Q: A lysine on one of the target's strands faces an aspartate of the antibody. What are the two molecules?

A: The target is a WYL domain-containing protein from Sphingopyxis, possibly a single domain of it, and the binder is an antibody Fv. All structures and binding outcomes here are computed, with none measured in an assay.

Q: Take this target: MNIIELAVEALDRAIPLCILYEGKPKTIEVHAVGLSVKDNAPVIRGFQIDGEASRPLPCWALLRVDKIEEAGFGTPTSDAPRPGYVQGDKQMSKIIREIVL

And this starting binder: VH: EVQLQQSGAELVKPGASVKISCKASGYTFTDYWMNWVKQSRGKSLEWIGYIDPEDGNTNYNQRFKGKATLTVDKSSSTAYIQLNSLTSEDSAVYYCARIKRGRSQGMDYWGQGTSVTVSS VL: DIVMTQTTSSLSASLGDRVTISCRASQDIVRVLNWYQQKPDGTVKLLLYYASRLASGVPSRFSGSGSGTDYSLTISNLEPEDIATYYCQQDFTLPTTFGGGTKLEIK

Predicted starting complex, target first:
Amino acid sequence: MNIIELAVEALDRAIPLCILYEGKPKTIEVHAVGLSVKDNAPVIRGFQIDGEASRPLPCWALLRVDKIEEAGFGTPTSDAPRPGYVQGDKQMSKIIREIVL
Amino acid sequence: EVQLQQSGAELVKPGASVKISCKASGYTFTDYWMNWVKQSRGKSLEWIGYIDPEDGNTNYNQRFKGKATLTVDKSSSTAYIQLNSLTSEDSAVYYCARIKRGRSQGMDYWGQGTSVTVSS
Amino acid sequence: DIVMTQTTSSLSASLGDRVTISCRASQDIVRVLNWYQQKPDGTVKLLLYYASRLASGVPSRFSGSGSGTDYSLTISNLEPEDIATYYCQQDFTLPTTFGGGTKLEIK
């Protein structure tokens, strides 16, 4: 299953997505999947709840799909939608799927 | 109910320009991008571009850059396409169709189409 | 540009039949594929989005499937109002592109 399809399924089923991102494990709650305004490359808007991050957790992240090395479903508990998610993410040129608030 | 009402058929000469209108009603005009789609006789559908009525930002299929210009009038909830330097290859039916801003969830309402015939 | 191919340009079937219309993308479009119905009078309606999700008001006899590059639309229990041309569309990358259409006629 393609990483984009896994992310959409995680969003729709409210399941965390566990990824290896630039060699770092991350557990995220997917809020949107789309294309970046910078170069139209696939991106995921996630709320990171566990793993390695450069910022204190929990935190919002815009993650590039081309930097995800592995992906799988986490434990069956996602508390998305999280406060602070803004519908119509302005860093996406096109939204394939986004969480319903 | 949602409606997209397009202006009437156009018969024009080569080299001329035409401007087609698409008046929206029954929804918040700025919540949706407006697409324009060309269908030549007996042919498939061809995406021309979209315009975001909120800020006037446009995105064109490269094949239609210089041919088509998309604009909106927010006060009248109307989108426009202007086609320039018309040739017989521009003869087609032109549709407007809305899509939820920034989404790929499909064009859920279409105008009735406007026939443009370019003849000598 | 992503080329969308519907190899069957026309199809004939009987009322009550089940028909399947195929659509192939020139590259992986990750299920970002829509289906449209164009009636003979030119009226266009959205049937399905994201390969398999029904648009509002569309009867459940319409269904969609596929992933990667290969997609299909299935119409079960054909009705007279299903006389139309059916188009697939990828909306994964710009420019969004359409298949060539499949015209469905009822015997």
């Amino acid at each position: 299953m393609n990483i984009i399809e896994l992310a959409v399924e995680a969003l729709d089923r409210a399941i965390p997505l566990c990824i290896l991102y630039e060699g770092k494990p991350k557990t995220i709650e997917v809020h949107a999947v789309g294309l970046s305004v910078k170069d139209n490359a696939p991106v995921i808007r996630g709320f990171q709840i566990d793993g390695e991050a450069s910022r204190p957790l929990p935190c919002w992240a815009l993650l590039r799909v081309d930097k995800i090395e592995e992906a799988g479903f986490g434990t069956p508990t996602s508390d998305a939608p999280r406060p602070g998610y803004v519908q119509g993410d302005k860093q996406m040129s096109k939204i394939i799927r986004e969480i319903v608030l | 109910e949602v409606q997209l009402q397009q202006s009437g058929a156009e018969l024009v000469k080569p080299g001329a320009s035409v401007k087609i209108s698409c008046k929206a009603s029954g929804y918040t005009f700025t919540d949706y991008w407006m697409n324009w789609v060309k269908q030549s006789r007996g042919k498939s559908l061809e995406w021309i571009g979209y315009i975001d009525p909120e800020d006037g930002n446009t995105n064109y299929n490269q094949r239609f850059k210089g041919k088509a210009t998309l604009t909106v009038d927010k006060s009248s909830s109307t989108a426009y396409i202007q086609l320039n330097s018309l040739t017989s290859e521009d003869s087609a039916v032109y549709y407007c169709a809305r899509i939820k801003r920034g989404r790929s969830q499909g064009m859920d309402y279409w105008g009735q189409g406007t026939s443009v015939t370019v003849s000598s | 540009d992503i080329v969308m191919t519907q190899t069957t340009s026309s199809l004939s079937a009987s009322l009550g039949d089940r028909v399947t219309i195929s659509c192939r993308a020139s590259q992986d479009i990750v299920r970002v594929l829509n289906w449209y119905q164009q009636k003979p009078d030119g009226t266009v309606k959205l049937l399905l989005y994201y390969a398999s999700r029904l648009a509002s008001g569309v009867p459940s006899r319409f269904s969609g499937s596929g992933s990667g590059t290969d997609y299909s639309l299935t119409i079960s229990n054909l009705e007279p109002e299903d006389i139309a041309t059916y188009y697939c569309q990828q909306d994964f990358t710009l420019p969004t592109t359409f298949g060539g259409g499949t015209k469905l006629e009822i015997k």

How do they meet?

A: The third heavy-chain loop lies along the strand bearing that lysine, Lys94, while light-chain loops cover Ile96 and a helix carrying Ile4, Glu5 and Val8. Binder residues are marked HC or LC and numbered sequentially along each chain; unmarked residues are the target's. Each round edits the incumbent, the best design so far.

Q: Is binding lost with HC Arg103 to Leu, HC Ser104 to Gly and LC Asp91 to Ser?

A: Yes, predicted binding declines. Salt bridges to Glu98 and Lys94 are given up, along with a serine side chain resting on Lys94. No reliable pose emerges, and the edits share the blame.

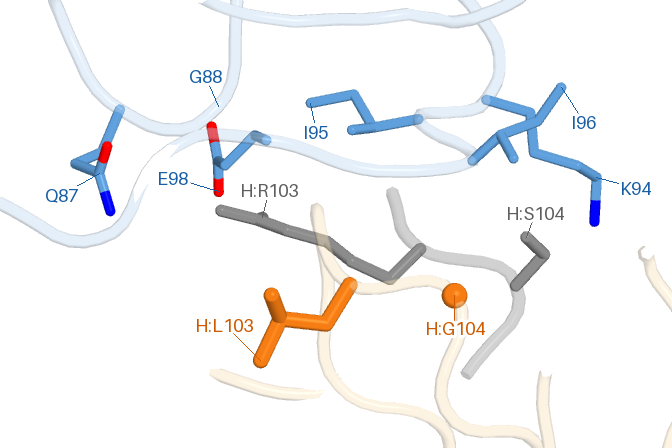
HC Arg103 to Leu and HC Ser104 to Gly on the earlier pose near Lys94, Ile95 and Glu98, with old side chains gray, new ones orange and target residues blue. Throughout, dashed lines are the polar contacts of just the one model drawn; the discussion ignores those that don't recur across predictions.

Q: What would you expect from LC Asp91 to Ser alone?

A: Weaker binding, likely. The complex becomes uncertain, presumably because a short, neutral serine cannot replace the salt bridge to Lys94.

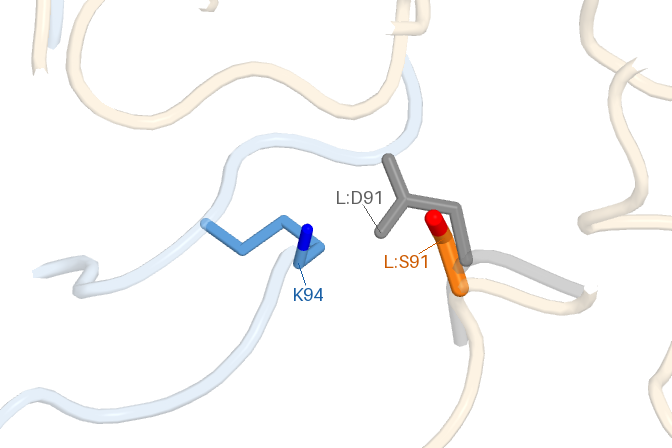
LC Asp91 to Ser beside Lys94.

Q: Should HC Arg103 to Asn be considered a gain-of-binding edit?

A: No, the prediction is about neutral, and the incumbent stays. Arginine lies against Ile95 and pairs with Glu98; asparagine only grazes them. HC Gly102 loses its backbone hydrogen bond to Ile95, but HC Ser104 gains one to Ile96, perhaps compensating.

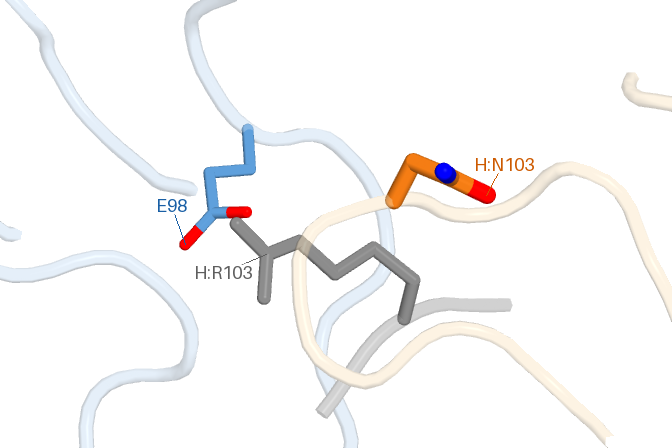
HC Arg103 to Asn near Glu98, with the old binder laid onto the new pose.

Q: Is binding lost with HC Arg103 to Val?

A: Yes, modelled binding falls, with no dependable pose. Since asparagine is tolerated, lost charge alone seems an insufficient explanation. Branched, nonpolar valine may suit the spot beside Glu98 poorly.

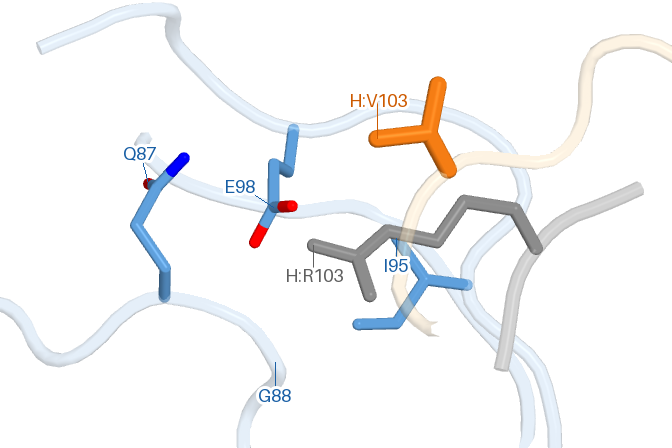
HC Arg103 to Val on the earlier pose, near Ile95 and Glu98.

Q: What would you expect from LC Arg53 to Pro, LC Asp91 to Phe and LC Leu94 to Gly?

A: Expect weaker binding. The pose is unresolved once salt bridges to Asp12 and Lys94 go, together with leucine's packing on Lys94. Losing LC Asp91 might be enough, though these edits aren't separated.

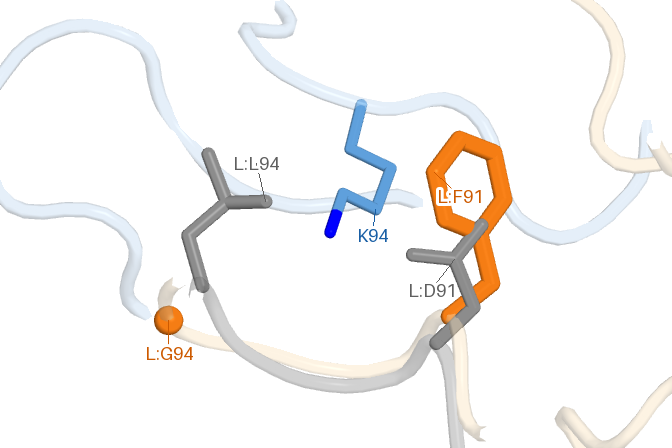
LC Asp91 to Phe and LC Leu94 to Gly around Lys94.

Q: Do HC Ser104 to Glu, LC Val30 to Asn and LC Tyr50 to Val gain binding?

A: No, they are predicted to lose it. The original residues touch Lys94, Ile4, Val8 and Ile96, among others. Less hydrophobic cover or crowding at the strand could matter, but no trustworthy pose shows which.

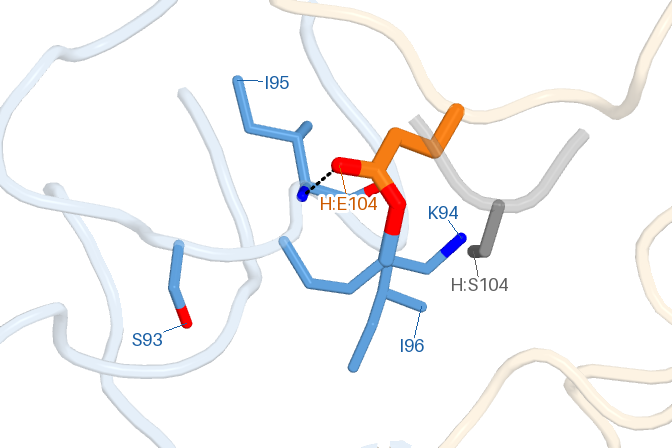
HC Ser104 to Glu beside Lys94, Ile95 and Ile96.

Q: Is binding lost with LC Val30 to Met?

A: Yes, computed binding declines. Valine sits against Asn2 and Ile4, while methionine yields no clear placement. Both are hydrophobic, so compact shape probably counts.

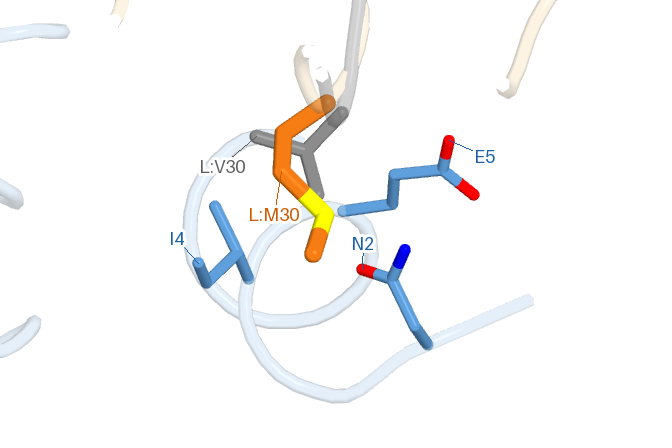
LC Val30 to Met near Asn2, Ile4 and Glu5.

Q: What would you expect from HC Arg103 to Thr, HC Ser104 to Arg and LC Arg31 to Ser?

A: Probably weaker binding. Arginines leave Glu98 and Glu5, and a new one arrives beside positive Lys94. Each change looks unfavorable, but the model gives no firm arrangement to check.

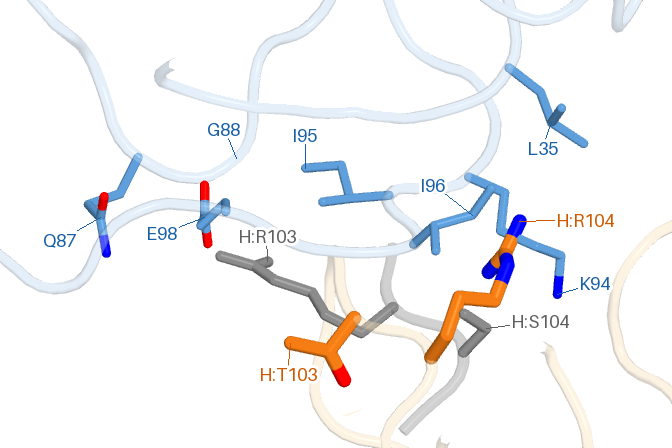
HC Ser104 to Arg and HC Arg103 to Thr on the earlier pose, near Lys94, Ile95 and Glu98.

Q: Should LC Arg31 to Tyr count as a gain?

A: No, predicted binding drops and the docking becomes doubtful. Arginine rests against Glu5, and its flexibility and positive charge may suit that acidic neighbor better than a rigid ring.

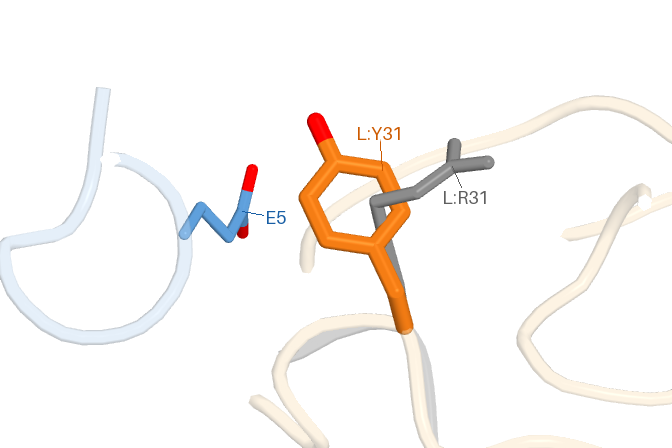
LC Arg31 to Tyr on the earlier pose, beside Glu5.

Q: Is binding lost with LC Arg53 to Thr?

A: No, the prediction improves, making this the incumbent. Arginine pairs with Asp12 but also sits near positive Arg97, which threonine just brushes. Relieving that repulsion apparently outweighs the lost salt bridge.

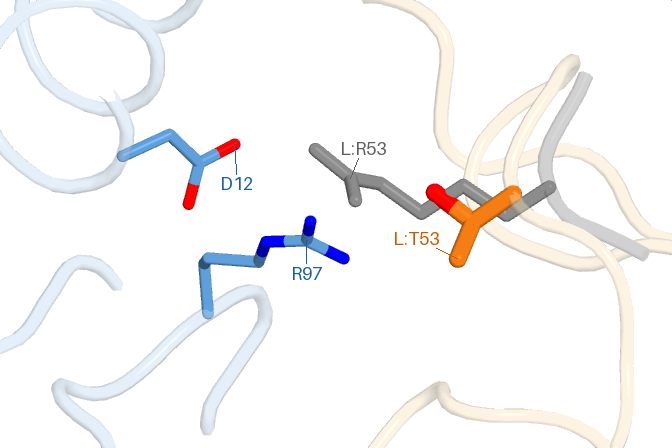
LC Arg53 to Thr near Asp12 and Arg97.

Q: What would you expect from LC Tyr50 to Glu?

A: Expect much weaker binding. The ring covers Val8 and Ile96, and glutamate gives no convincing pose. A charge is probably a poor partner for that hydrophobic patch.

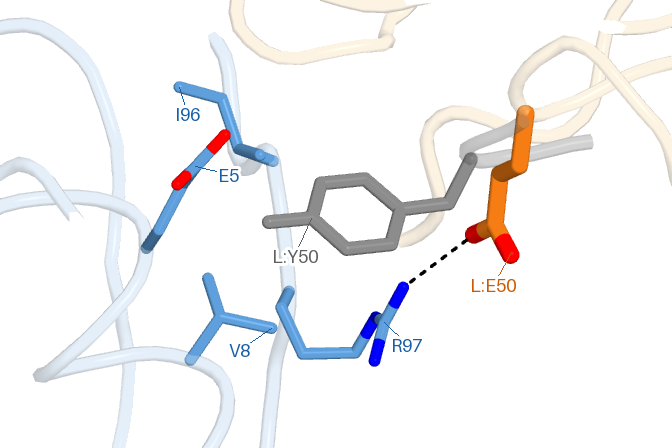
LC Tyr50 to Glu near Val8, Ile96 and Arg97.

Q: Are HC Arg103 to Tyr, LC Val30 to Ile and LC Arg31 to Phe a gain?

A: No, they bring a large predicted loss. Rings replace the arginines at Glu98 and Glu5, and the side chain against Ile4 grows. With the complex unresolved, no single cause stands out.

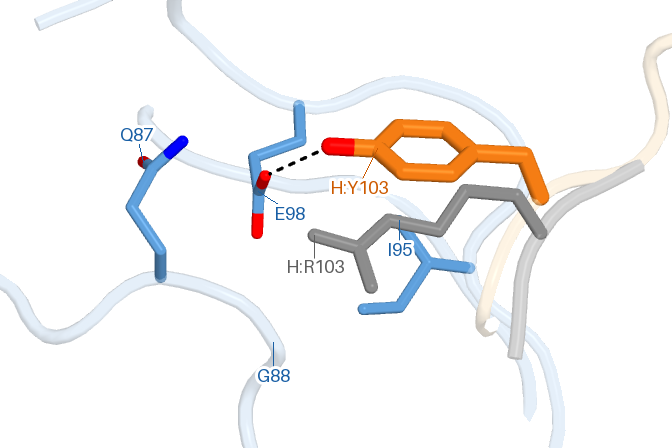
HC Arg103 to Tyr near Ile95 and Glu98.

Q: Is binding lost with LC Tyr49 to Ala?

A: Yes, modelled binding falls sharply, leaving no credible pose. This framework tyrosine hardly reaches Arg97, so its contacts don't explain the result. It may support the neighboring loops.

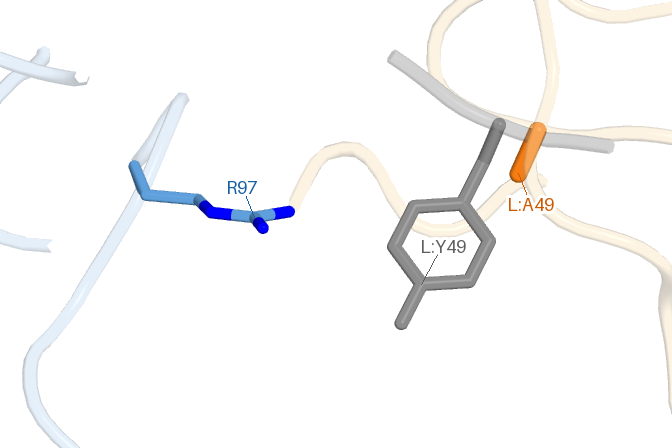
LC Tyr49 to Ala near Arg97.

Q: What would you expect from HC Gly102 to Gln?

A: Stronger binding, probably, and it becomes the incumbent. Glycine offers only a backbone hydrogen bond to Ile95. Glutamine keeps it, packs against Gly88 and Ile95, and hydrogen-bonds to the backbones of Asp89 and Met92. Its long amide side chain seems to bridge to an unused target loop.

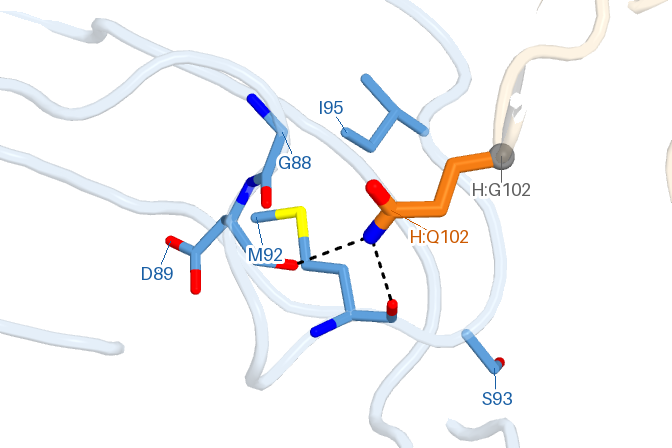
HC Gly102 to Gln among Gly88, Asp89, Met92 and Ile95.

Q: Should HC Ile99 to Gln, HC Arg103 to Gln and LC Thr96 to Leu count as a gain?

A: Yes, a large predicted gain, and all three enter the incumbent. HC Gln103 still lies on Ile95, with a hydrogen bond to Glu98 replacing the salt bridge. HC Gln99 and LC Leu96 lightly touch Lys94, where their predecessors make no steady contact. HC Ser104 trades packing on Lys94 for a hydrogen bond, and LC Asp28 bonds to Asn2, while LC Tyr50 leaves Ile96 and LC Thr53 loses a bond to Arg97. Better surroundings for Lys94 may help, but no edit earns the credit alone.

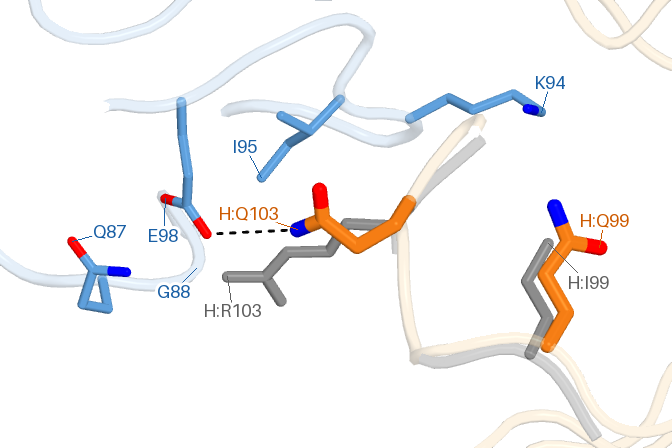
HC Arg103 to Gln and HC Ile99 to Gln near Lys94, Ile95 and Glu98.

Q: Is binding lost with HC Gln103 to Val, LC Val30 to His and LC Phe92 to Trp?

A: Yes, computed binding declines steeply. Histidine keeps contact with Ile4 and bonds to Asn2, and tryptophan covers Ile4, Leu35 and Ile96 as phenylalanine does. But valine drops the Glu98 bond and scarcely meets Ile95, while HC Ser104 loses hydrogen bonds to Lys94 and Ile95. A loosened grip on the strand is a plausible cause.

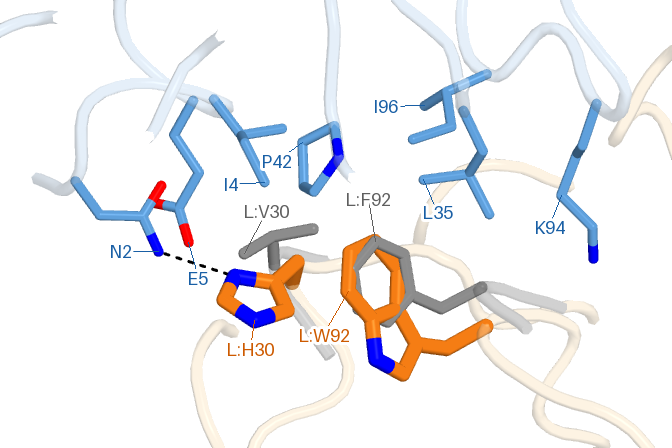
LC Phe92 to Trp and LC Val30 to His near Asn2, Ile4, Leu35 and Ile96.

Q: What would you expect from HC Ser104 to Asn, LC Arg31 to Lys and LC Asp91 to Tyr?

A: Expect far weaker binding, with no settled pose. Both hydrogen-bonding partners of Lys94 change, as does the residue against Glu5. The missing salt bridge is a suspect, though not isolated here.

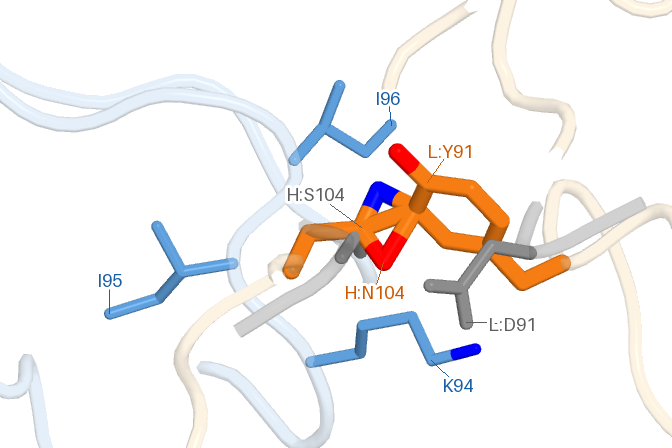
HC Ser104 to Asn and LC Asp91 to Tyr near Lys94, Ile95 and Ile96.

Q: Should LC Tyr50 to Trp count as a gain?

A: No, the predicted loss is large. The bigger ring lies against Arg97 instead of Val8. HC Gln103 also leaves Ile95 and LC Arg31 leaves Glu5, suggesting a shifted fit that new packing elsewhere doesn't repay.

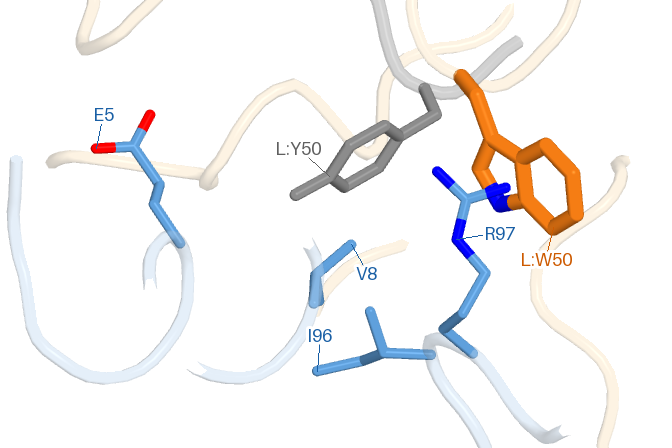
LC Tyr50 to Trp near Val8, Ile96 and Arg97.

Q: Which design is best overall?

A: The one carrying HC Gln99, HC Gln102, HC Gln103, LC Thr53 and LC Leu96. It is predicted to bind far better than the start, with a confidently modelled interface.

Its sequence is: VH: EVQLQQSGAELVKPGASVKISCKASGYTFTDYWMNWVKQSRGKSLEWIGYIDPEDGNTNYNQRFKGKATLTVDKSSSTAYIQLNSLTSEDSAVYYCARQKRQQSQGMDYWGQGTSVTVSS VL: DIVMTQTTSSLSASLGDRVTISCRASQDIVRVLNWYQQKPDGTVKLLLYYASTLASGVPSRFSGSGSGTDYSLTISNLEPEDIATYYCQQDFTLPLTFGGGTKLEIK

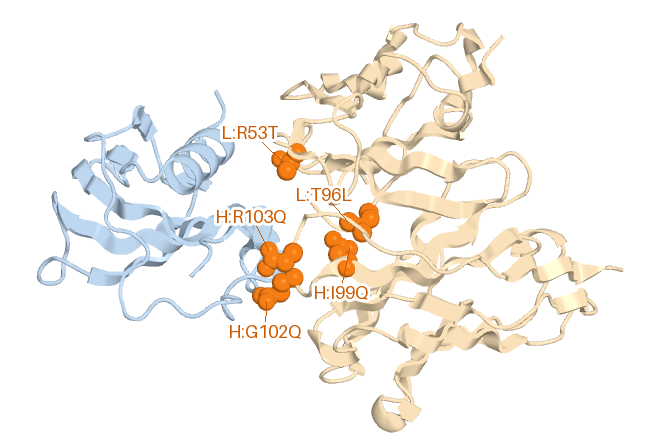
The final complex, with the target pale blue, the binder pale orange and changed side chains as orange spheres.

Q: What does this target want from a binder?

A: The predictions favor backbone pairing with Ile95 through HC positions 102 and 104, and glutamine at HC 102 reaching the loop around Asp89. Lys94 is best met by acidic LC Asp91 and small, polar HC Ser104. HC 103 suits a polar side chain, with glutamine reaching Glu98 in the best design.

On the light chain, they favor compact Val30 on Ile4, Arg31 beside Glu5, Tyr50 on Val8, and Val32 and Phe92 over Ile96, with LC Tyr49 retained. They disfavor a positive charge at LC 53 near Arg97, valine at HC 103, a longer side chain at LC 30, and an acid or larger ring at LC 50.